User: The target is a DUF3343 domain-containing protein from Enterococcus.

Target sequence: MQKSLLTFANTHFAIKAETVLEAAGIVVAPMPLPVKLGGNLCGICLRISAAETVVAVERLKAAAAPPADVYQIVETAGGKEYVPWSS

Starting minibinder: RFLLKLRAKKKAAEKAKGGGGPISPEEQELLDMLIEFFTEAEDPRPEYVAKAKEARKNGDAAALEIFYEFLPNL

Co-folded model of the target and the binder:
Amino acid sequence: MQKSLLTFANTHFAIKAETVLEAAGIVVAPMPLPVKLGGNLCGICLRISAAETVVAVERLKAAAAPPADVYQIVETAGGKEYVPWSS
Amino acid sequence: RFLLKLRAKKKAAEKAKGGGGPISPEEQELLDMLIEFFTEAEDPRPEYVAKAKEARKNGDAAALEIFYEFLPNL
């Protein structure tokens, strides 16, 4: 239901992160960096269940593939909002 | 697994690249996959997708360069 978005410094980190999280049994949905967050910046993001965010970040740090930023995705009347997630 | 498949498609397209000639079948597959990826996103980029679809219609491998701005080192 509620989702988090993991961003990465480059596509190599995103690809490694997909592998690590899937091996941990975490369902990931790759998607391009939302326009609101980067405009013309490049990147692949991983969307995961909000409930798995703490474990996911821990696993990615342990695997030397940490996300650059982590956001909670919030649905509003004006569309999706990306709220910085704090650890 | 999606991103691993996407990277494999890019490598295949690079090997099959015709050096400015007509788009190869491998480049076509990569372009189709990228267009779908950006079209199905929750926050799609319609202007880039429209440009990529037009270039694909014309058989123009330059369409891949549109996506490489977003996905460096894919």
């Amino acid at each position: 239901m509620q989702k988090s978005l993991l961003t990465f410094a480059n596509t190599h980190f995103a690809i490694k992160a997909e592998t690590v999280l899937e091996a941990a049994g975490i369902v990931v949905a790759p998607m391009p960096l939302p326009v609101k967050l980067g405009g013309n910046l490049c990147g692949i993001c991983l969307r995961i269940s909000a409930a798995e965010t703490v474990v996911a970040v821990e696993r990615l740090k342990a695997a030397a593939a940490p996300p650059a930023d982590v956001y909670q995705i919030v649905e509003t009347a004006g569309g999706k909002e990306y709220v910085p997630w704090s650890s | 697994r999606f991103l691993l498949k996407l990277r494999a498609k890019k490598k295949a397209a690079e090997k099959a690249k015709g050096g400015g000639g007509p788009i190869s079948p491998e480049e076509q597959e990569l372009l189709d996959m990228l267009i779908e990826f950006f079209t199905e996103a929750e926050d799609p980029r319609p202007e880039y997708v429209a440009k990529a679809k037009e270039a694909r219609k014309n058989g123009d491998a330059a369409a891949l360069e549109i996506f490489y701005e977003f996905l460096p080192n894919l």

All structures and binding effects here are computed rather than measured, and may be mistaken.

What does the binder mutation N73L do?

Advisor: N73L is predicted to be neutral, so the starting design remains the current lead. In the binder's tail, N73 only grazes target T11 and H12. Leucine rests against target C42 and makes a backbone hydrogen bond to T11, but binder P72 loses its own bond to T11, suggesting an even trade.

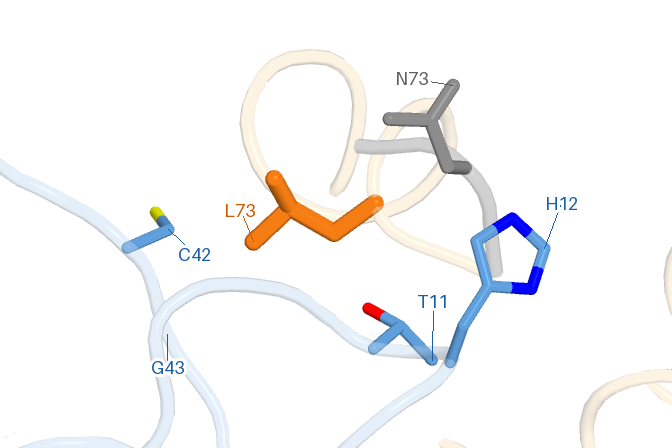
N73L near target T11, H12, C42 and G43, with the old side chain gray, the new one orange and target residues blue. Only one of the repeated predictions is pictured each time, with dashes for its possible hydrogen bonds; the discussion ignores those that don't recur across predictions.

User: What about F37W?

Advisor: Predicted affinity holds steady, and the mutation is not kept. In helix 2, F37 lies against target P30, M31 and P32. Tryptophan covers the same stretch and adds a hydrogen bond to the P30 backbone, with no evident benefit.

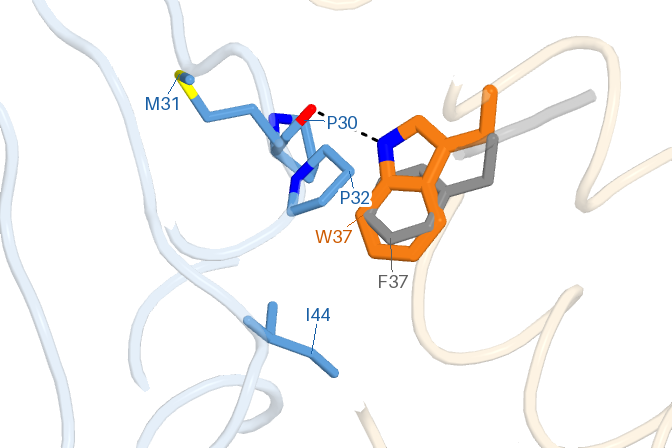
F37W beside target P30, M31, P32 and I44.

User: How does E42K/D43S fare?

Advisor: This variant is predicted to be neutral, leaving the current lead unchanged. In the loop after helix 2, E42 forms salt bridges with target R47 and K80, while D43 touches target P34 and hydrogen-bonds to the V35 backbone. Neither replacement holds a lasting contact. Gains elsewhere, including binder F37 and F70 against target I44, may compensate.

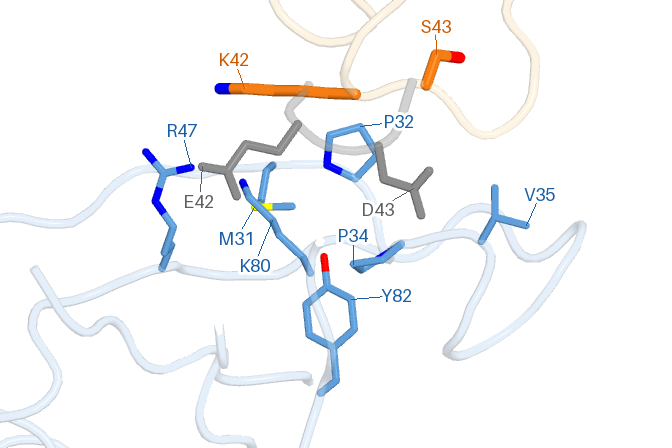
E42K/D43S with target P34, V35, R47 and K80.

User: And P44E, in the same loop?

Advisor: Predicted affinity rises sharply, and this variant becomes the current lead. The proline has no stable contact, whereas glutamate lies against target P34 and Y82 and hydrogen-bonds to Y82. Its reach and its ability to accept a hydrogen bond probably help. Neighbors shift too: binder F37 gains target I44 and binder E40 gains target A29 and M31, although binder E42 loses its salt bridge to target R47.

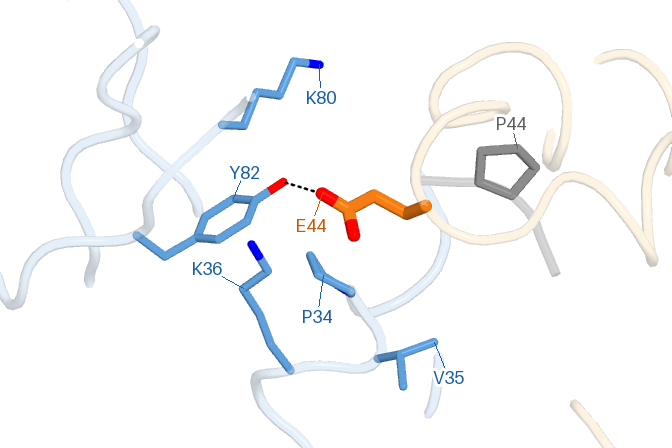
P44E with target P34, V35, K36, K80 and Y82.

User: What happens with L4R?

Advisor: L4R is inferior by the score and is dropped. Both leucine and arginine touch target I15 from helix 1, so the contacts alone do not explain it. A charged side chain may be a poorer partner for that hydrophobic residue.

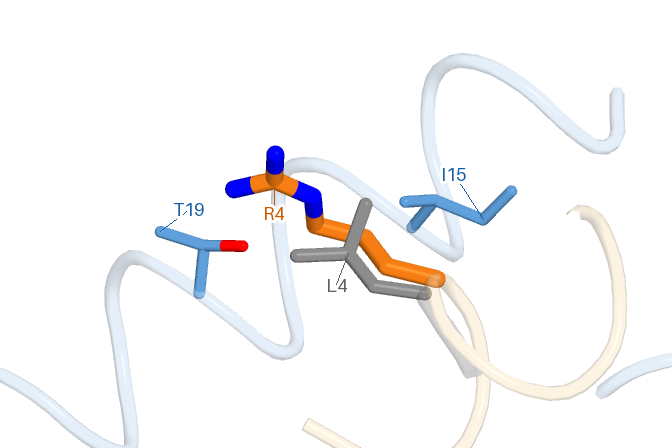
L4R beside target I15 and T19.

User: What does R1N/L74F do at the binder's two ends?

Advisor: The pair is predicted to be deleterious and is not carried forward. R1 only brushes target E18 and E22, while asparagine settles against E18 and hydrogen-bonds to target T19. At the other end, L74 rests on target T11, but phenylalanine finds no steady partner. That loss may outweigh the gain, though the two effects cannot be separated.

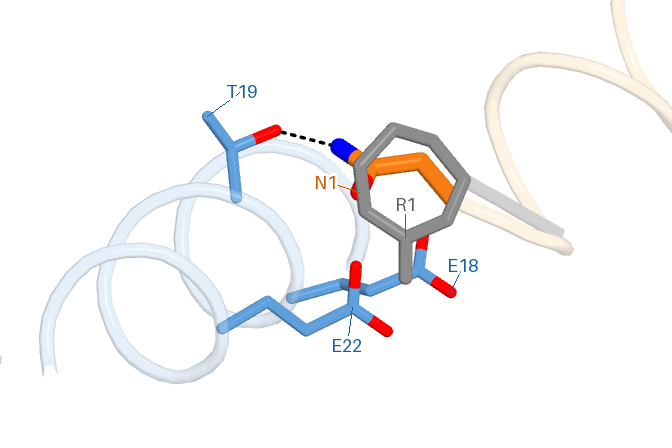
R1N with target E18, T19 and E22.

User: And L74R alone?

Advisor: Predicted affinity falls steeply, so L74 stays. Like phenylalanine, arginine gives up the contact with target T11, and binder L71 again comes away from target I44. New contacts from binder P72 and N73 apparently do not make up for this. Leucine may help seat the tail.

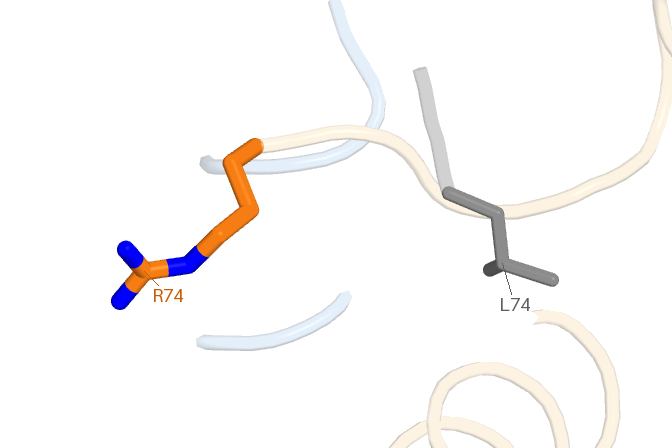
L74R, with the old binder laid onto the new pose and no target residue close enough to draw.

User: How does R7M/D43S compare?

Advisor: It is far inferior to the current lead by the score and is set aside. In helix 1, methionine contacts target T11 and I15, where R7 only skims I15. However, serine removes the salt bridge that binder D43 now makes with target K80, and binder E40 loses packing against target A29, M31 and R47. These losses are a plausible cause, but neither mutation is tested alone.

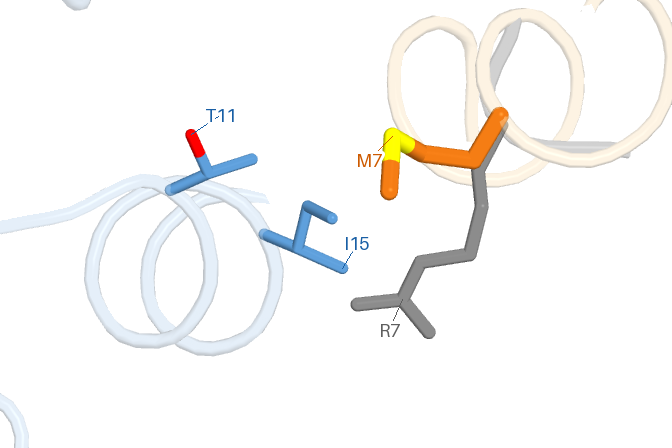
R7M beside target T11 and I15.

User: What does F37W do now that P44E is present?

Advisor: Here it is predicted to be strongly deleterious, and F37 is retained. Tryptophan again hydrogen-bonds to the backbone of target P30, but it lacks the contact with target I44 that phenylalanine now has. Binder E40 also loses packing against target A29, M31 and R47. The larger ring seems to disturb the fit that comes with P44E, which could explain why the starting design tolerates it.

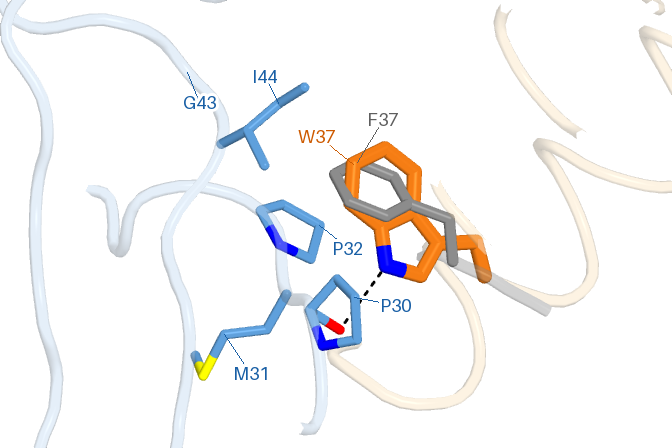
F37W with target P30, M31, P32, G43 and I44.

User: What about R45Y?

Advisor: R45Y is predicted to be beneficial and joins P44E in the current lead. This loop arginine touches target P32 and V35 and hydrogen-bonds to the backbone of target L33. Tyrosine keeps all of that and also lies against L33. An aromatic ring probably suits this nonpolar patch while still offering a hydrogen bond donor.

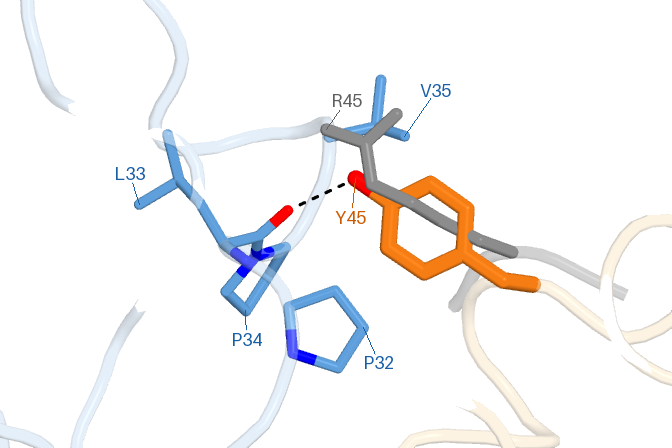
R45Y with target P32, L33, P34 and V35.

User: How does L4R behave on this background?

Advisor: Predicted affinity falls again, so leucine remains. Arginine keeps the contact with target I15 and adds a hydrogen bond to target T19, while binder L3 gains target A14. Those gains do not explain the decline, but both L4R variants are consistent with a preference for a nonpolar side chain here.

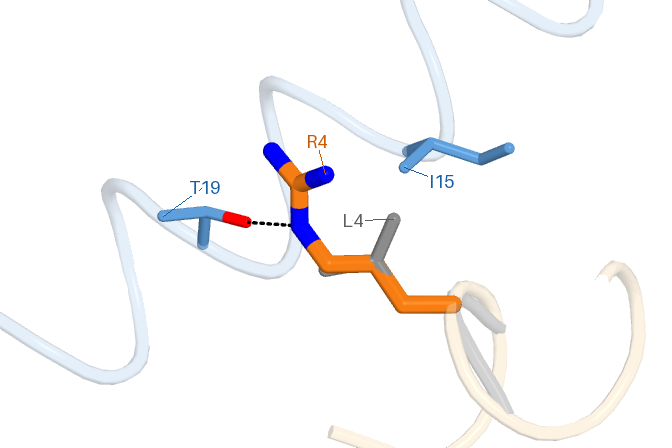
L4R near target I15 and T19.

User: And R1Y/F70W?

Advisor: By the score it is much inferior, and the current lead stands. Tyrosine at the binder's first position touches target T19 and keeps the backbone hydrogen bond to target E22, but loses the one to E18. In helix 4, F70 contacts target P32 and G43, whereas tryptophan retains only P32. Binder L71 also loses target I44. Either mutation could be responsible.

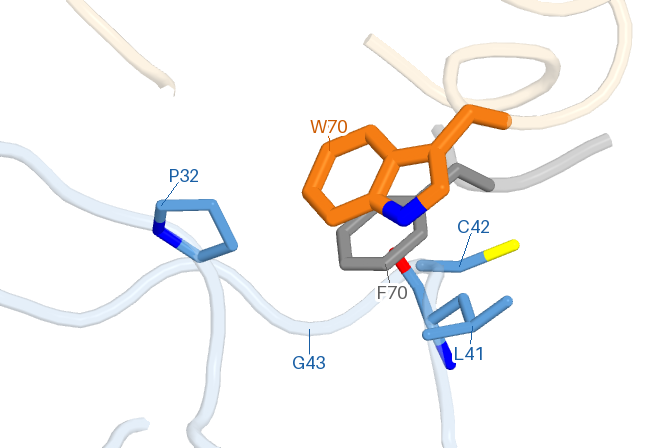
F70W with target P32, L41, C42 and G43.

User: What does R1S/E40N do?

Advisor: This variant is superior by the score and becomes the current lead. Serine hydrogen-bonds to target E18, replacing R1's backbone bonds to E18 and E22. In helix 2, asparagine gives up E40's salt bridge with target R47, keeps the backbone bond to R47 and the contact with target M31, and adds a hydrogen bond to the backbone of target P30. Short polar side chains may suit both sites, but the credit cannot be divided.

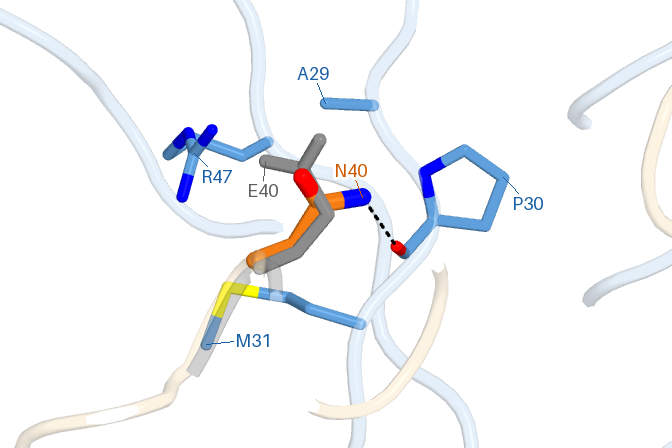
E40N with target A29, P30, M31 and R47.

User: How about F38Y/N40F?

Advisor: Predicted affinity falls a long way, and neither mutation is kept. Tyrosine preserves F38's contact with target P32 and adds packing and a hydrogen bond at target L41. Phenylalanine touches target A29, M31 and R47, but loses binder N40's hydrogen bonds to P30 and R47. Binder E44 also leaves target Y82. The lost polar anchors may matter more than the new contacts, though neither mutation is isolated.

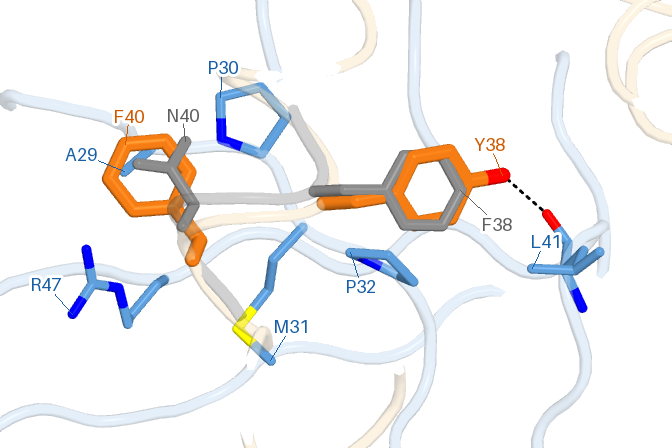
F38Y/N40F with target A29, P30, M31, P32, L41 and R47.

User: What is the effect of Y45N?

Advisor: It is predicted to be highly deleterious, so Y45 stays. Asparagine hardly reaches target P32 and V35, and loses both the packing and the hydrogen bond at target L33. It is probably too short for a site that arginine and tyrosine can both span. A new salt bridge from binder E42 to target K80 does not rescue it, and E42 also sits near the like-charged target E75.

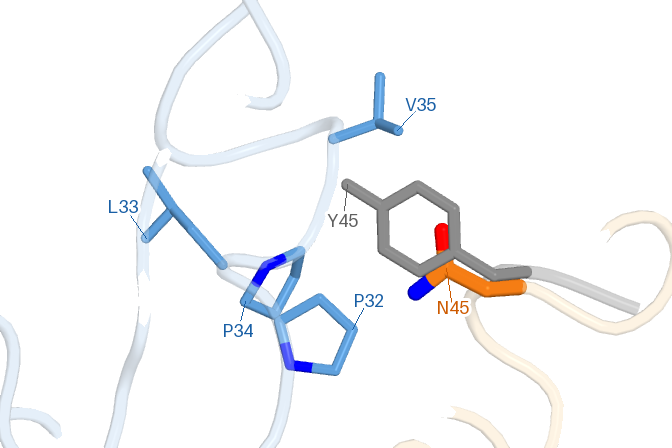
Y45N with target P32, L33, P34 and V35.

User: And L3F?

Advisor: L3F is inferior by the score and is not adopted. From helix 1, leucine nestles among target I15, E18, P30 and I44. Phenylalanine keeps these and reaches target A14 and L46 too, but binder L71 loses target I44. The ring may crowd a site that leucine already fills well.

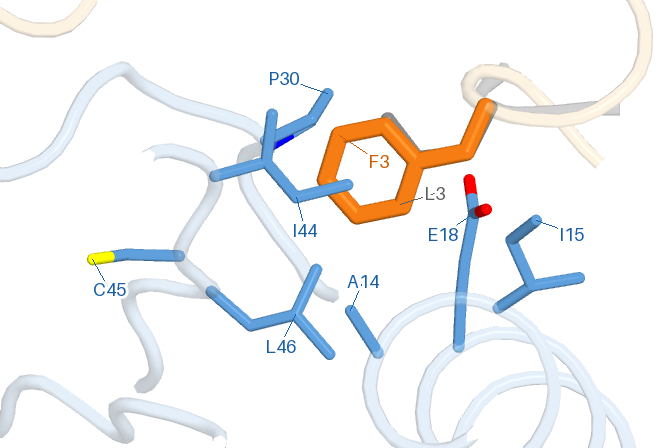
L3F among target A14, I15, E18, P30, I44 and L46.

User: Which design comes out best overall?

Advisor: It is the one carrying R1S/E40N/P44E/R45Y. Its predicted affinity is far above that of the start, and its interface is modelled with confidence.

Final sequence: SFLLKLRAKKKAAEKAKGGGGPISPEEQELLDMLIEFFTNAEDEYPEYVAKAKEARKNGDAAALEIFYEFLPNL

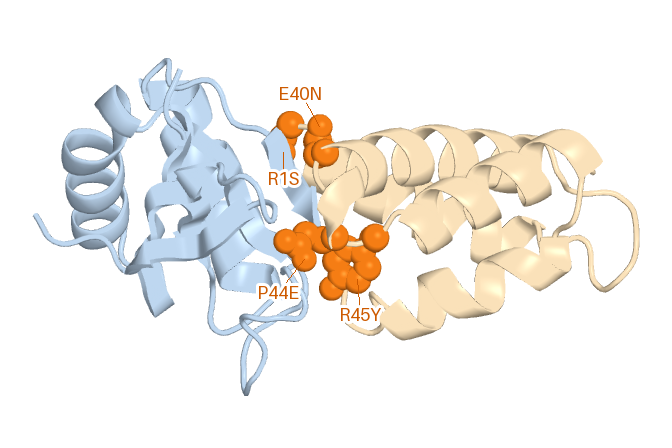
The whole final complex, with the target pale blue, the binder pale orange and the side chains that differ from the start as orange spheres.

User: What does this target want from a binder?

Advisor: The predictions favor hydrophobic cover over target P30 to V35, I15 and I44, edged with hydrogen bonds. Binder F2, L3 and L4 cover the region around target I15 and P30, binder F37, F38, A41 and F70 gather around target P32, and binder L71 meets target I44.

The clearest preferences lie in the loop after helix 2: glutamate at binder position 44 to reach target Y82, and tyrosine at 45 to lie along target P32, L33 and V35 while bonding to the backbone. Small polar residues at binder positions 1 and 40 are favored as a pair, bonding to target E18 and P30 respectively.

The predictions argue against larger rings at binder positions 3 and 37, arginine at 4 or 74, and a short side chain at 45. Phenylalanine at 40 and tryptophan at 70 are also suspect, though seen only alongside other mutations. Added contacts are often not enough, so favor side chains that reach a new partner while preserving the main anchors.